# Designing a nanobody against a VOC domain-containing protein

Target, a VOC domain-containing protein from Halobacteriales: MSDFDSDHDIYPMPLFPQLTVSNVEESTAWYEALGFDVIYSMPVMAHVRYRKYADVMLVADRSEGDADAETTRGNGVAIYLTVEDEAIDDVAERAEETGADVVAPPHETGWNTRETTVRDPDGYELVFSERTETDRSFEDVMGSSDA

Starting nanobody, numbered sequentially along the chain: DVQLVESGGGLVQAGGSLRVSCAASGRTSSNYLMGWFRQAPGKEREFVAAILPGNGITYYADSVKGRFTISRDSAKNTVYLQMNSLKPEDTAVYYCAAVAMVYDDDTGEYVVKQYWGQGTQVTVSS

Backbone model:
């Protein structure tokens, strides 16, 4: 009898956001086009992964089979994703090619990163971030922002 | 691994009710997702209902909304599907499914495994 009682059977998920979306199939395709892998998909739920430990669960509204865009979603929340093996410019380019809402194009921040923000079909904001310099101290970066 | 055993299928008149059960054994922390699918002869297996064990939220296919209710007894690791107002088109083999995240030693990645029961036949006569 096989089961999941080995030490490695449980995916360590210190964070695993569950986003309610108007249309699971549409949102799954959107995330896949932006560069997420589809780990599992069914009509009422999908599990997508940007990279290890950057997973998102997309779930249908409990009472709805159709998209309903009247509800504001994601208010006050932004999900930060650190890029690896690609540039945020690549993410922004994929977003534009797929017609996604690029809320903030690639730009430098005051704390040694470059960021781009993309809004998903339901209004959830994803901030993709990359480091620009690895040898600057935190104090150097914060001092620059004072100017 | 997870093993799933369905029970409670049978023959019922149109308009009647039936309750099917799915008992899970093996790893008892199968809290990712459980659900029901069905397959009528000559058709593809289709989604019926699912429950997310963490928050208890339930989802239904449009064809069964208002007639079927999925529920869970976590103490018994058992999921139920209460089927009311049954129609002949509900005739199918009903399969329980469980979805779990597991570590794959060969790839070093966490992957999804989907487990199925053997199915239980539900027949709705006119």
């Amino acid at each position: 009898m096989s089961d999941f009682d080995s030490d490695h059977d449980i995916y360590p998920m210190p964070l695993f956001p569950q986003l309610t979306v108007s249309n699971v199939e549409e949102s799954t395709a959107w995330y896949e086009a932006l560069g997420f892998d589809v780990i599992y998909s069914m009509p009422v739920m999908a599990h997508v992964r940007y990279r290890k430990y950057a997973d998102v669960m997309l779930v249908a509204d409990r009472s709805e089979g159709d998209a309903d865009a009247e509800t504001t979603r994601g208010n006050g929340v932004a999900i930060y994703l650190t890029v690896e093996d690609e540039a945020i410019d690549d993410v922004a380019e994929r977003a534009e090619e797929t017609g996604a809402d690029v809320v903030a194009p690639p730009h430098e921040t005051g704390w040694n990163t470059r960021e781009t923000t993309v809004r998903d079909p339901d209004g959830y904001e994803l901030v993709f971030s990359e480091r620009t310099e690895t040898d600057r101290s935190f104090e150097d970066v914060m001092g620059s922002s004072d100017a | 691994d997870v093993q799933l055993v369905e029970s409670g299928g049978g023959l019922v008149q149109a308009g009647g009710s039936l309750r099917v059960s799915c008992a899970a054994s093996g790893r008892t922390s199968s809290n990712y997702l459980m659900g029901w699918f069905r397959q009528a002869p000559g058709k593809e297996r289709e989604f019926v209902a699912a429950i997310l064990p963490g928050n208890g939220i339930t989802y239904y296919a449009d064809s069964v909304k208002g007639r079927f209710t999925i529920s869970r007894d976590s103490a018994k690791n058992t999921v139920y599907l209460q089927m009311n107002s049954l129609k002949p088109e509900d005739t199918a083999v009903y399969y329980c499914a469980a979805v779990a995240m597991v570590y794959d030693d060969d790839t070093g990645e966490y992957v999804v495994k989907q487990y199925w029961g053997q199915g239980t036949q539900v027949t709705v006569s006119s």

All structures and binding effects described here were computed, not measured.

## 1. Tyr32Leu, Ile57Thr, Asp105Glu, Val112Ser

The starting nanobody was the first reference, the best design so far. Its Tyr32 (CDR1) lay against target Met45, His47 and Met57, hydrogen-bonding to His47. Ile57 (CDR2) touched target Arg62. In CDR3, Val112 met target Ile39 and Tyr40, while Asp105 had no consistent partner.

Predicted binding was weaker. No reliable binding arrangement emerged, so no single change could be blamed.

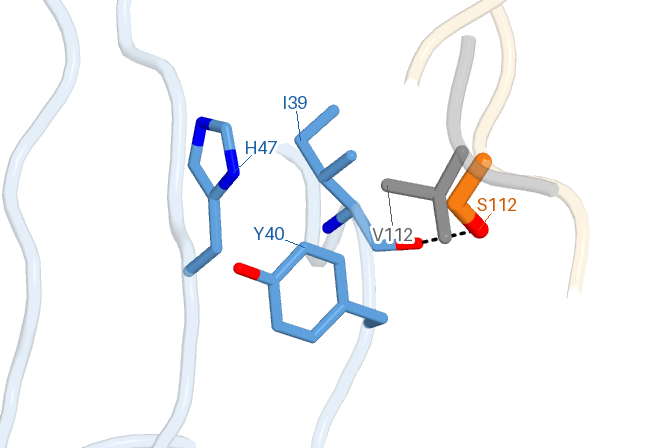
Val112Ser near target Ile39, Tyr40 and His47, with the old side chain gray, the new one orange and target residues blue. Here and below, any dashes link polar atoms that lie close in one sampled model; some don't hold up in repeat predictions, and the text doesn't count them.

## 2. Arg27Gln, Val99Tyr, Glu109Tyr, Tyr110Phe

Arg27 (CDR1) rested on target Phe4 and hydrogen-bonded to its backbone. In CDR3, Val99 touched target Tyr40, Glu109 grazed Arg49, and Tyr110 met Pro12 while making a backbone hydrogen bond to Arg49.

The variant was a poorer predicted binder. The nanobody shifted: Tyr99 reached target Met45 and His47, and Tyr109 and Phe110 met Ile10 and Pro12. However, the bonds to target Phe4 and Arg49 disappeared, and Tyr32 left Met45. The added rings may have displaced more than they contributed.

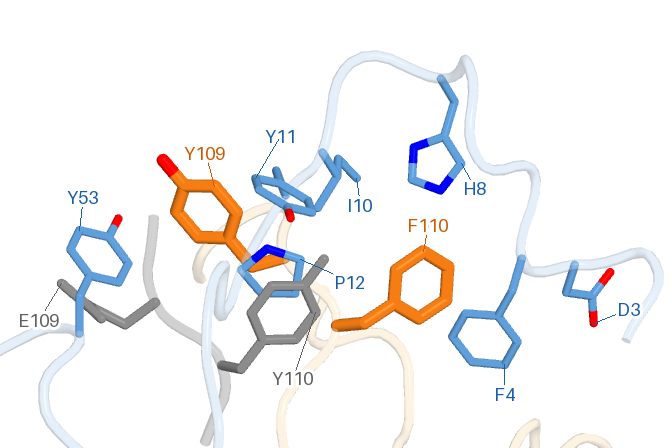
Tyr110Phe and Glu109Tyr near target Ile10, Tyr11 and Pro12, with the old binder laid onto the new pose.

## 3. Asn31Ile, Tyr32Leu, Ile57Thr, Met101Phe

Asn31 (CDR1) had no regular contact, and Met101 (CDR3) touched target Tyr11 and His47. Tyr32 and Ile57 sat as in trial 1.

These changes were predicted to destabilize the complex greatly, and the nanobody could not be placed with confidence. Leu32 and Thr57 both recurred from trial 1, making either a suspect.

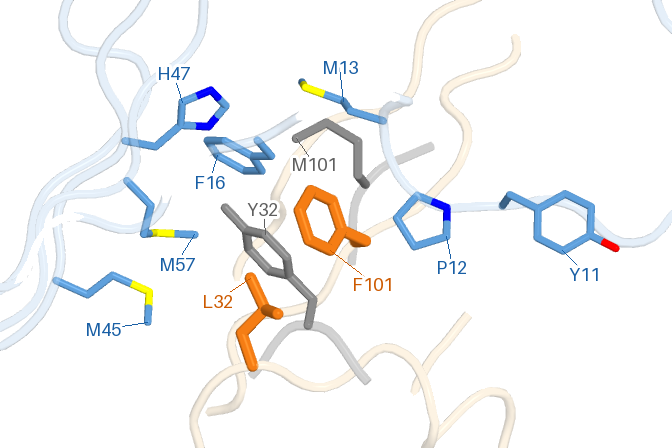
Met101Phe and Tyr32Leu near target Tyr11, Phe16, Met45, His47 and Met57.

## 4. Tyr32Leu

This trial changed only Tyr32, the ring against target Met45, His47 and Met57.

Predicted binding was much weaker, again without a dependable arrangement. Leucine is hydrophobic but lacks tyrosine's reach, hydroxyl and flat face, which probably suit these methionines and the histidine. This change could explain the losses in trials 1 and 3.

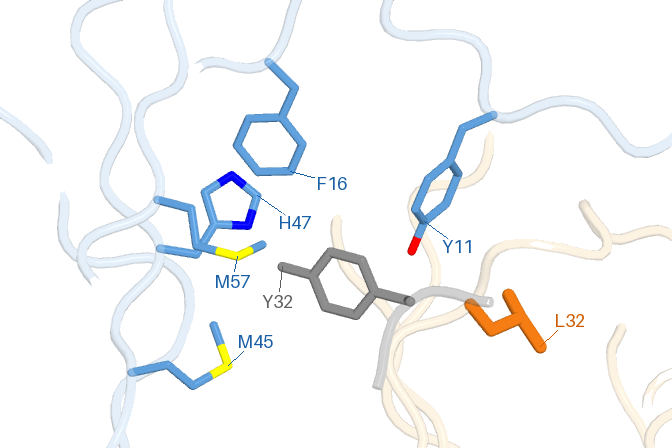
Tyr32Leu near target Met45, His47 and Met57.

## 5. Ala50Ser, Asn55His, Val99Ala, Tyr110Arg

In CDR2, Ala50 brushed target Met42 and Val44, and Asn55 brushed Gln18. Val99 touched target Tyr40, and Tyr110 engaged Pro12 and Arg49.

The predicted effect was strongly negative, and the nanobody's position became uncertain. Shrinking Val99 and putting a positive charge near target Arg49 were plausible but unseparated causes.

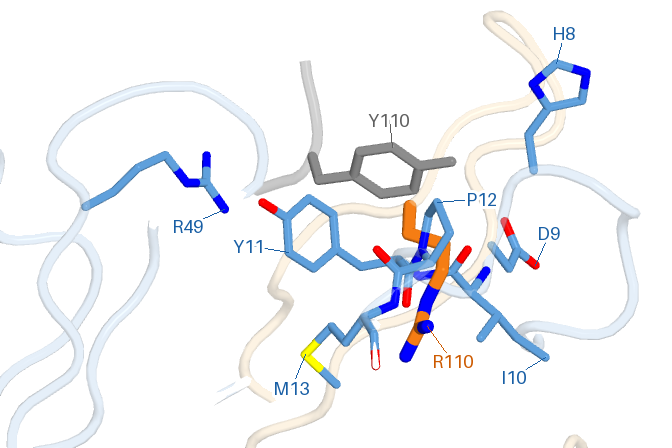
Tyr110Arg near target Pro12 and Arg49, with the variant laid onto the earlier design's pose.

## 6. Pro53Trp, Asp105Glu, Gly108Glu, Val112Ser

Pro53 (CDR2) and Asp105 had no lasting target contact. Gly108 (CDR3) skimmed target Lys52, and Val112 lay against Ile39 and Tyr40.

This combination was predicted to stabilize the complex and became the reference, carrying all four changes forward. Ser112 kept target Tyr40 and hydrogen-bonded to His47, which valine's side chain cannot do. Glu108 made a backbone hydrogen bond to target Lys52, while Trp53 and Glu105 found no regular partner. As the nanobody shifted, Tyr59 gained target Asp61 and Tyr60 formed a backbone hydrogen bond to Ser63. The new bonds may explain the gain, though no change was isolated.

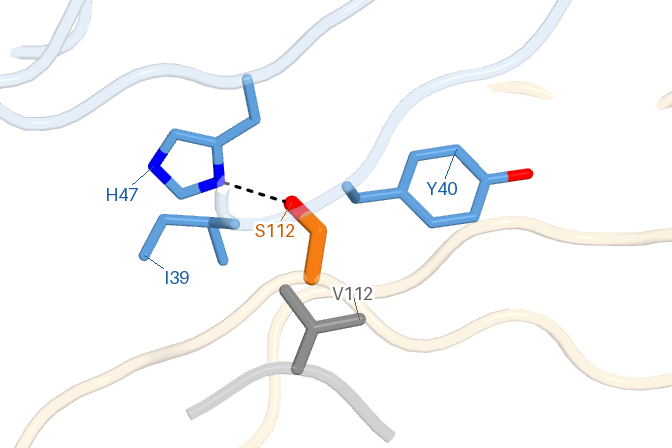
Val112Ser near target Ile39, Tyr40 and His47.

## 7. Met101Leu

In the new reference, Met101 rested on target Met13 and Phe16.

Predicted binding was essentially unchanged, and methionine stayed. Leu101 kept those partners and added target Tyr11 and Pro12, while Tyr110 gained Met13. This nonpolar patch seemed to accept either side chain; extra contacts brought no clear benefit.

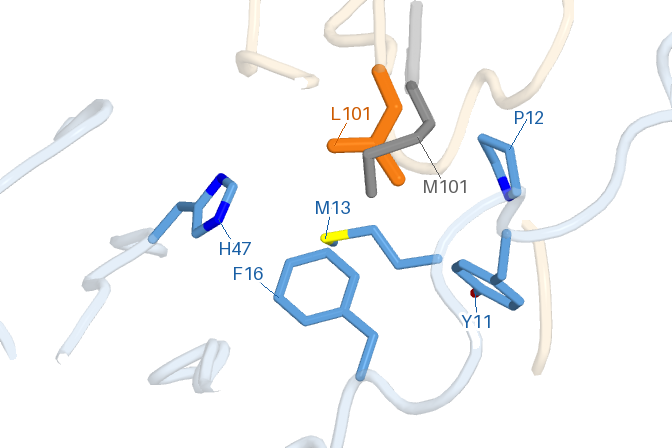
Met101Leu near target Tyr11, Pro12, Met13 and Phe16.

## 8. Leu33Met

Leu33 (CDR1) nestled against target Met42 and Met45.

The change gave a poorer predicted binder. Met33 touched the same residues, so contacts did not explain the loss. A more flexible side chain may cost more to hold still.

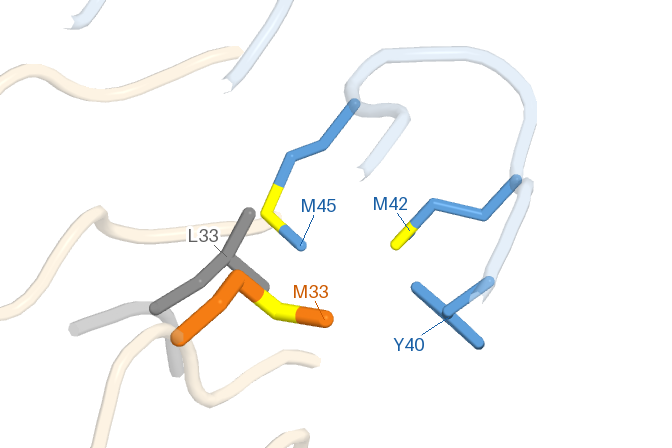
Leu33Met near target Tyr40, Met42 and Met45.

## 9. Tyr32Asp

Tyr32 now leaned on target Met45 and Met57, without its earlier hydrogen bond.

Aspartate was predicted to destabilize the complex severely. Asp32 held no consistent contact, and the nanobody moved: Val99 gained target Met42, but Phe47 lost it, Tyr59 lost Asp61 and Met101 lost Met13. A short, charged group suits methionines poorly. Together with trial 4, this suggested that the large ring itself mattered.

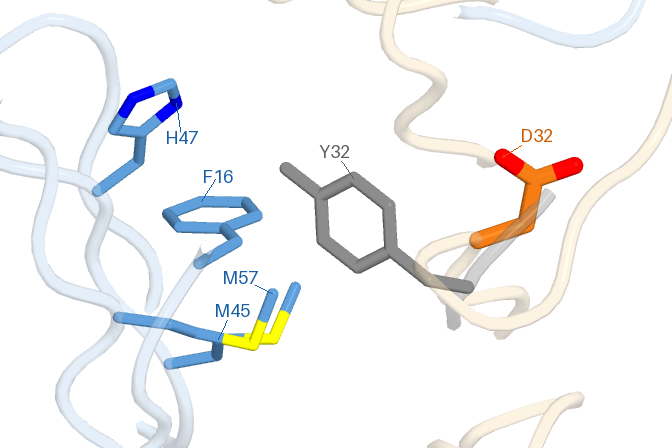
Tyr32Asp near target Phe16, Met45, His47 and Met57.

## 10. Tyr59Phe, Val99Tyr, Met101Leu, Tyr110Arg

Tyr59 (CDR2) spanned target Val44, Ala60, Asp61 and Arg62, hydrogen-bonding to the Ala60 backbone. Val99 touched target Tyr40, Met101 met Met13 and Phe16, and Tyr110 engaged Pro12 and Arg49.

Predicted binding was far weaker. In a shifted arrangement, Phe59, lacking the hydroxyl, kept only target Val44 and Ala60. Leu101 disengaged and Arg110 merely grazed target Pro12. As in trial 2, Tyr99 reached target Met45 and His47 while Tyr32 lost Met45, hinting that the two rings competed for space.

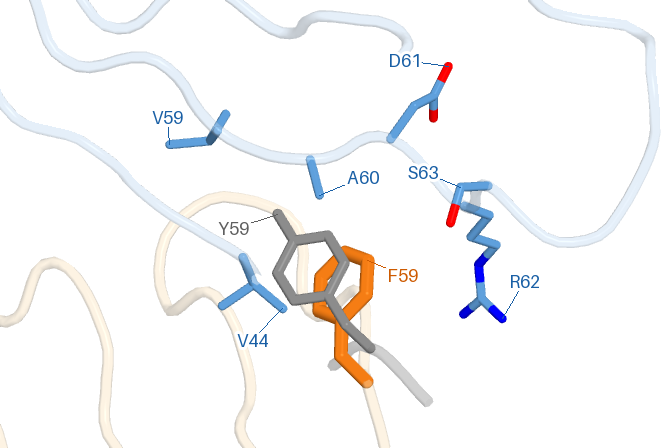
Tyr59Phe near target Val44, Ala60, Asp61 and Arg62.

## 11. Leu52Ser, Val99Ile, Tyr103Glu, Ser112Gly

Leu52 (CDR2) lightly touched target Gln18 and Val59, and Tyr103 (CDR3) had no steady partner. Val99 and Ser112 both met target Tyr40, with Ser112 also bonding to His47.

The result was a much poorer predicted binder with no trustworthy placement. Glycine removes the serine hydroxyl and may loosen the loop, but the other changes could also have been responsible.

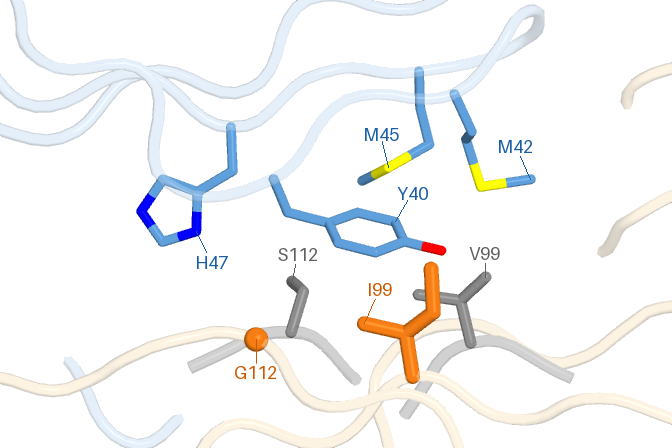
Ser112Gly and Val99Ile near target Tyr40, Met42, Met45 and His47.

## 12. Ala50Ser, Asn55His, Glu108Ser, Ser112Asp

Ala50 and Asn55 skimmed target Val44 and Gln18, respectively. Glu108 made its backbone bond to target Lys52, and Ser112 engaged Tyr40 and His47.

The predicted effect was markedly negative. Yet Ser50, Ser108 and Asp112 retained their predecessors' contacts, and His55 hydrogen-bonded to target Gln18. Elsewhere Tyr110 gained target Met13 and Tyr53, but Leu33 lost Met45, Phe47 lost Pro43 and Tyr60 lost Ser63. Those losses, or partly burying the charge of Asp112, may have outweighed the gains.

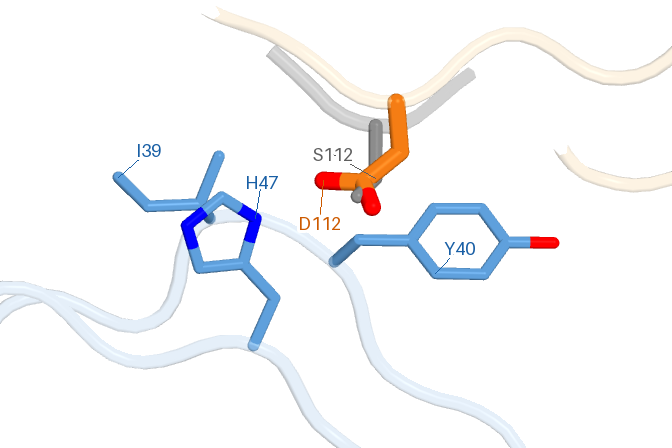
Ser112Asp near target Ile39, Tyr40 and His47.

## 13. Leu52Ile, Asn55His, Tyr59Asn, Tyr110Phe

Leu52 and Asn55 lay loosely by target Gln18, with Leu52 also near Val59. Tyr59 covered target Val44 and Ala60 through Arg62, and Tyr110 engaged Pro12 and Arg49.

Predicted binding was weaker. The nanobody shifted, with Ile52 meeting target Val59, His55 meeting Gln18, and Phe110 adding Tyr11, Met13 and Tyr53. Asn59 kept target Val44 and bonded to the Asp61 backbone, but lost Ala60 and Arg62. That reduced coverage probably hurt, as may the approach of Glu105 to the like-charged target Asp9.

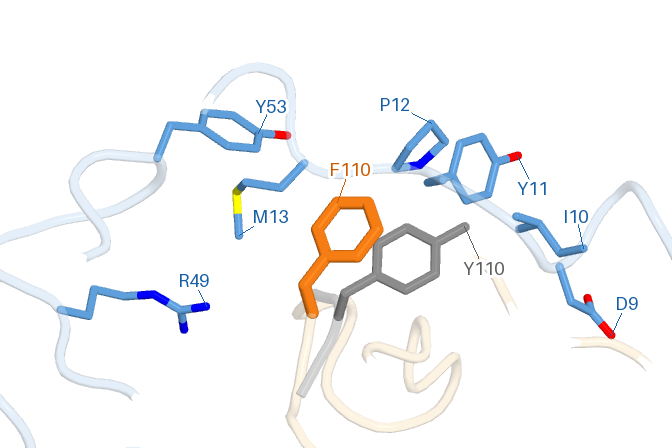
Tyr110Phe near target Tyr11, Pro12, Met13, Arg49 and Tyr53.

## 14. Ile57Thr

Ile57, which touched target Arg62, was changed alone.

The variant was a better predicted binder and became the reference. Thr57 touched the same arginine, so contacts offered no explanation. A smaller, polar side chain may sit more comfortably beside a charged loop residue. Its appearance in trials 1 and 3 had probably been masked by Tyr32Leu.

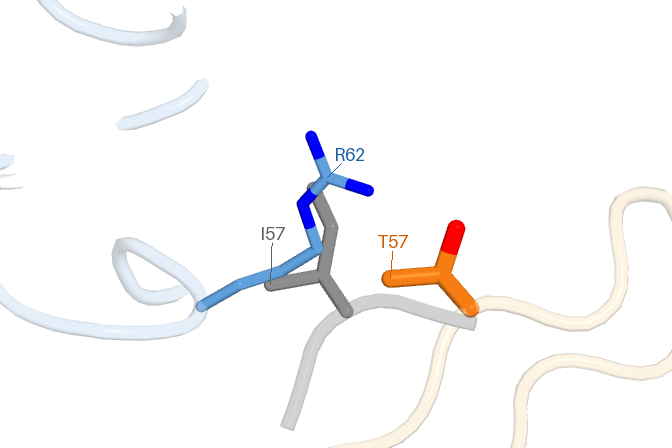
Ile57Thr beside target Arg62.

## 15. Gly26Ile, Asn55Thr, Tyr59Val, Gln114Trp

Gly26 (CDR1) had no regular contact, and Asn55 grazed target Gln18. Tyr59 covered target Val44, Ala60 and Arg62, while Gln114 (CDR3) lay against Tyr40 and hydrogen-bonded to it.

These changes were predicted to destabilize the complex greatly, leaving no credible arrangement. Valine lacks tyrosine's reach, and tryptophan may not have fitted where glutamine bonded, but neither was tested alone.

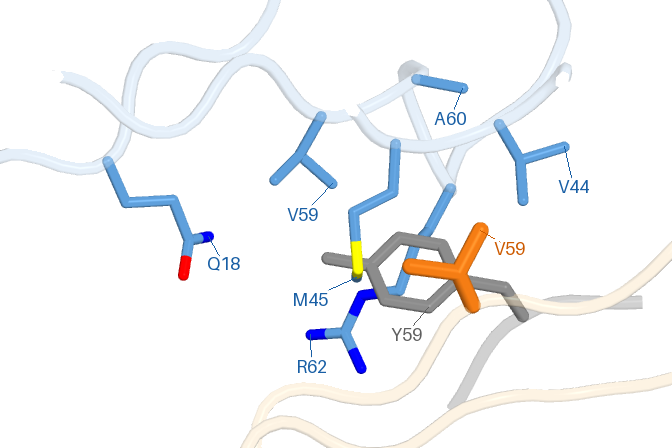
Tyr59Val near target Val44, Ala60 and Arg62.

## What this target wants from a binder

The best design came from trial 14 and carried Pro53Trp, Ile57Thr, Asp105Glu, Gly108Glu and Val112Ser. It was a far better predicted binder than the start, with a moderately confident modelled interface.

Final sequence: DVQLVESGGGLVQAGGSLRVSCAASGRTSSNYLMGWFRQAPGKEREFVAAILWGNGTTYYADSVKGRFTISRDSAKNTVYLQMNSLKPEDTAVYYCAAVAMVYDEDTEEYVSKQYWGQGTQVTVSS

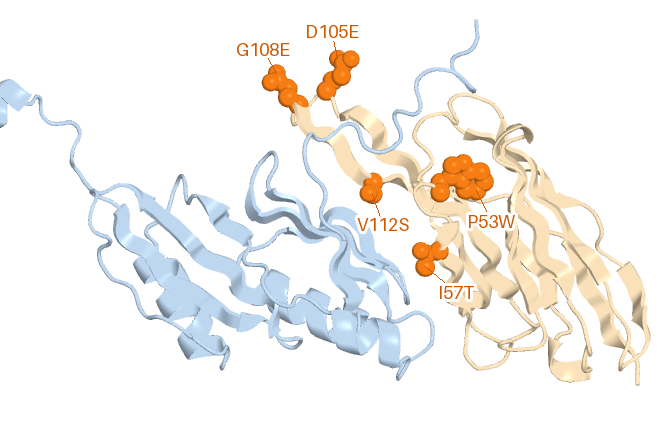
The final complex, with the target pale blue, the binder pale orange and side chains that differ from the start as orange spheres.

The predictions favored hydrophobic cover for the target's methionines: binder Tyr32 on Met45 and Met57, Leu33 on Met42 and Met45, and framework Phe37 and Phe47 on Met42. Binder position 101 accepted methionine or leucine against target Met13 and Phe16.

Around that core, they favored threonine at binder position 57 beside target Arg62. With less certainty, since these were only changed in groups, they favored binder Tyr59 across target Val44, Ala60 and Arg62; compact Val99 and hydrogen-bonding Gln114 at Tyr40; small, neutral Ser112 at His47; and Tyr110 at Pro12. The best design also placed Glu108 by target Lys52 and Glu109 in a salt bridge with Arg49.

The clearest changes to avoid were leucine or aspartate at binder position 32 and methionine at 33. Every combination replacing Tyr59, Val99 or Tyr110 also had weaker predicted binding, even when it added contacts.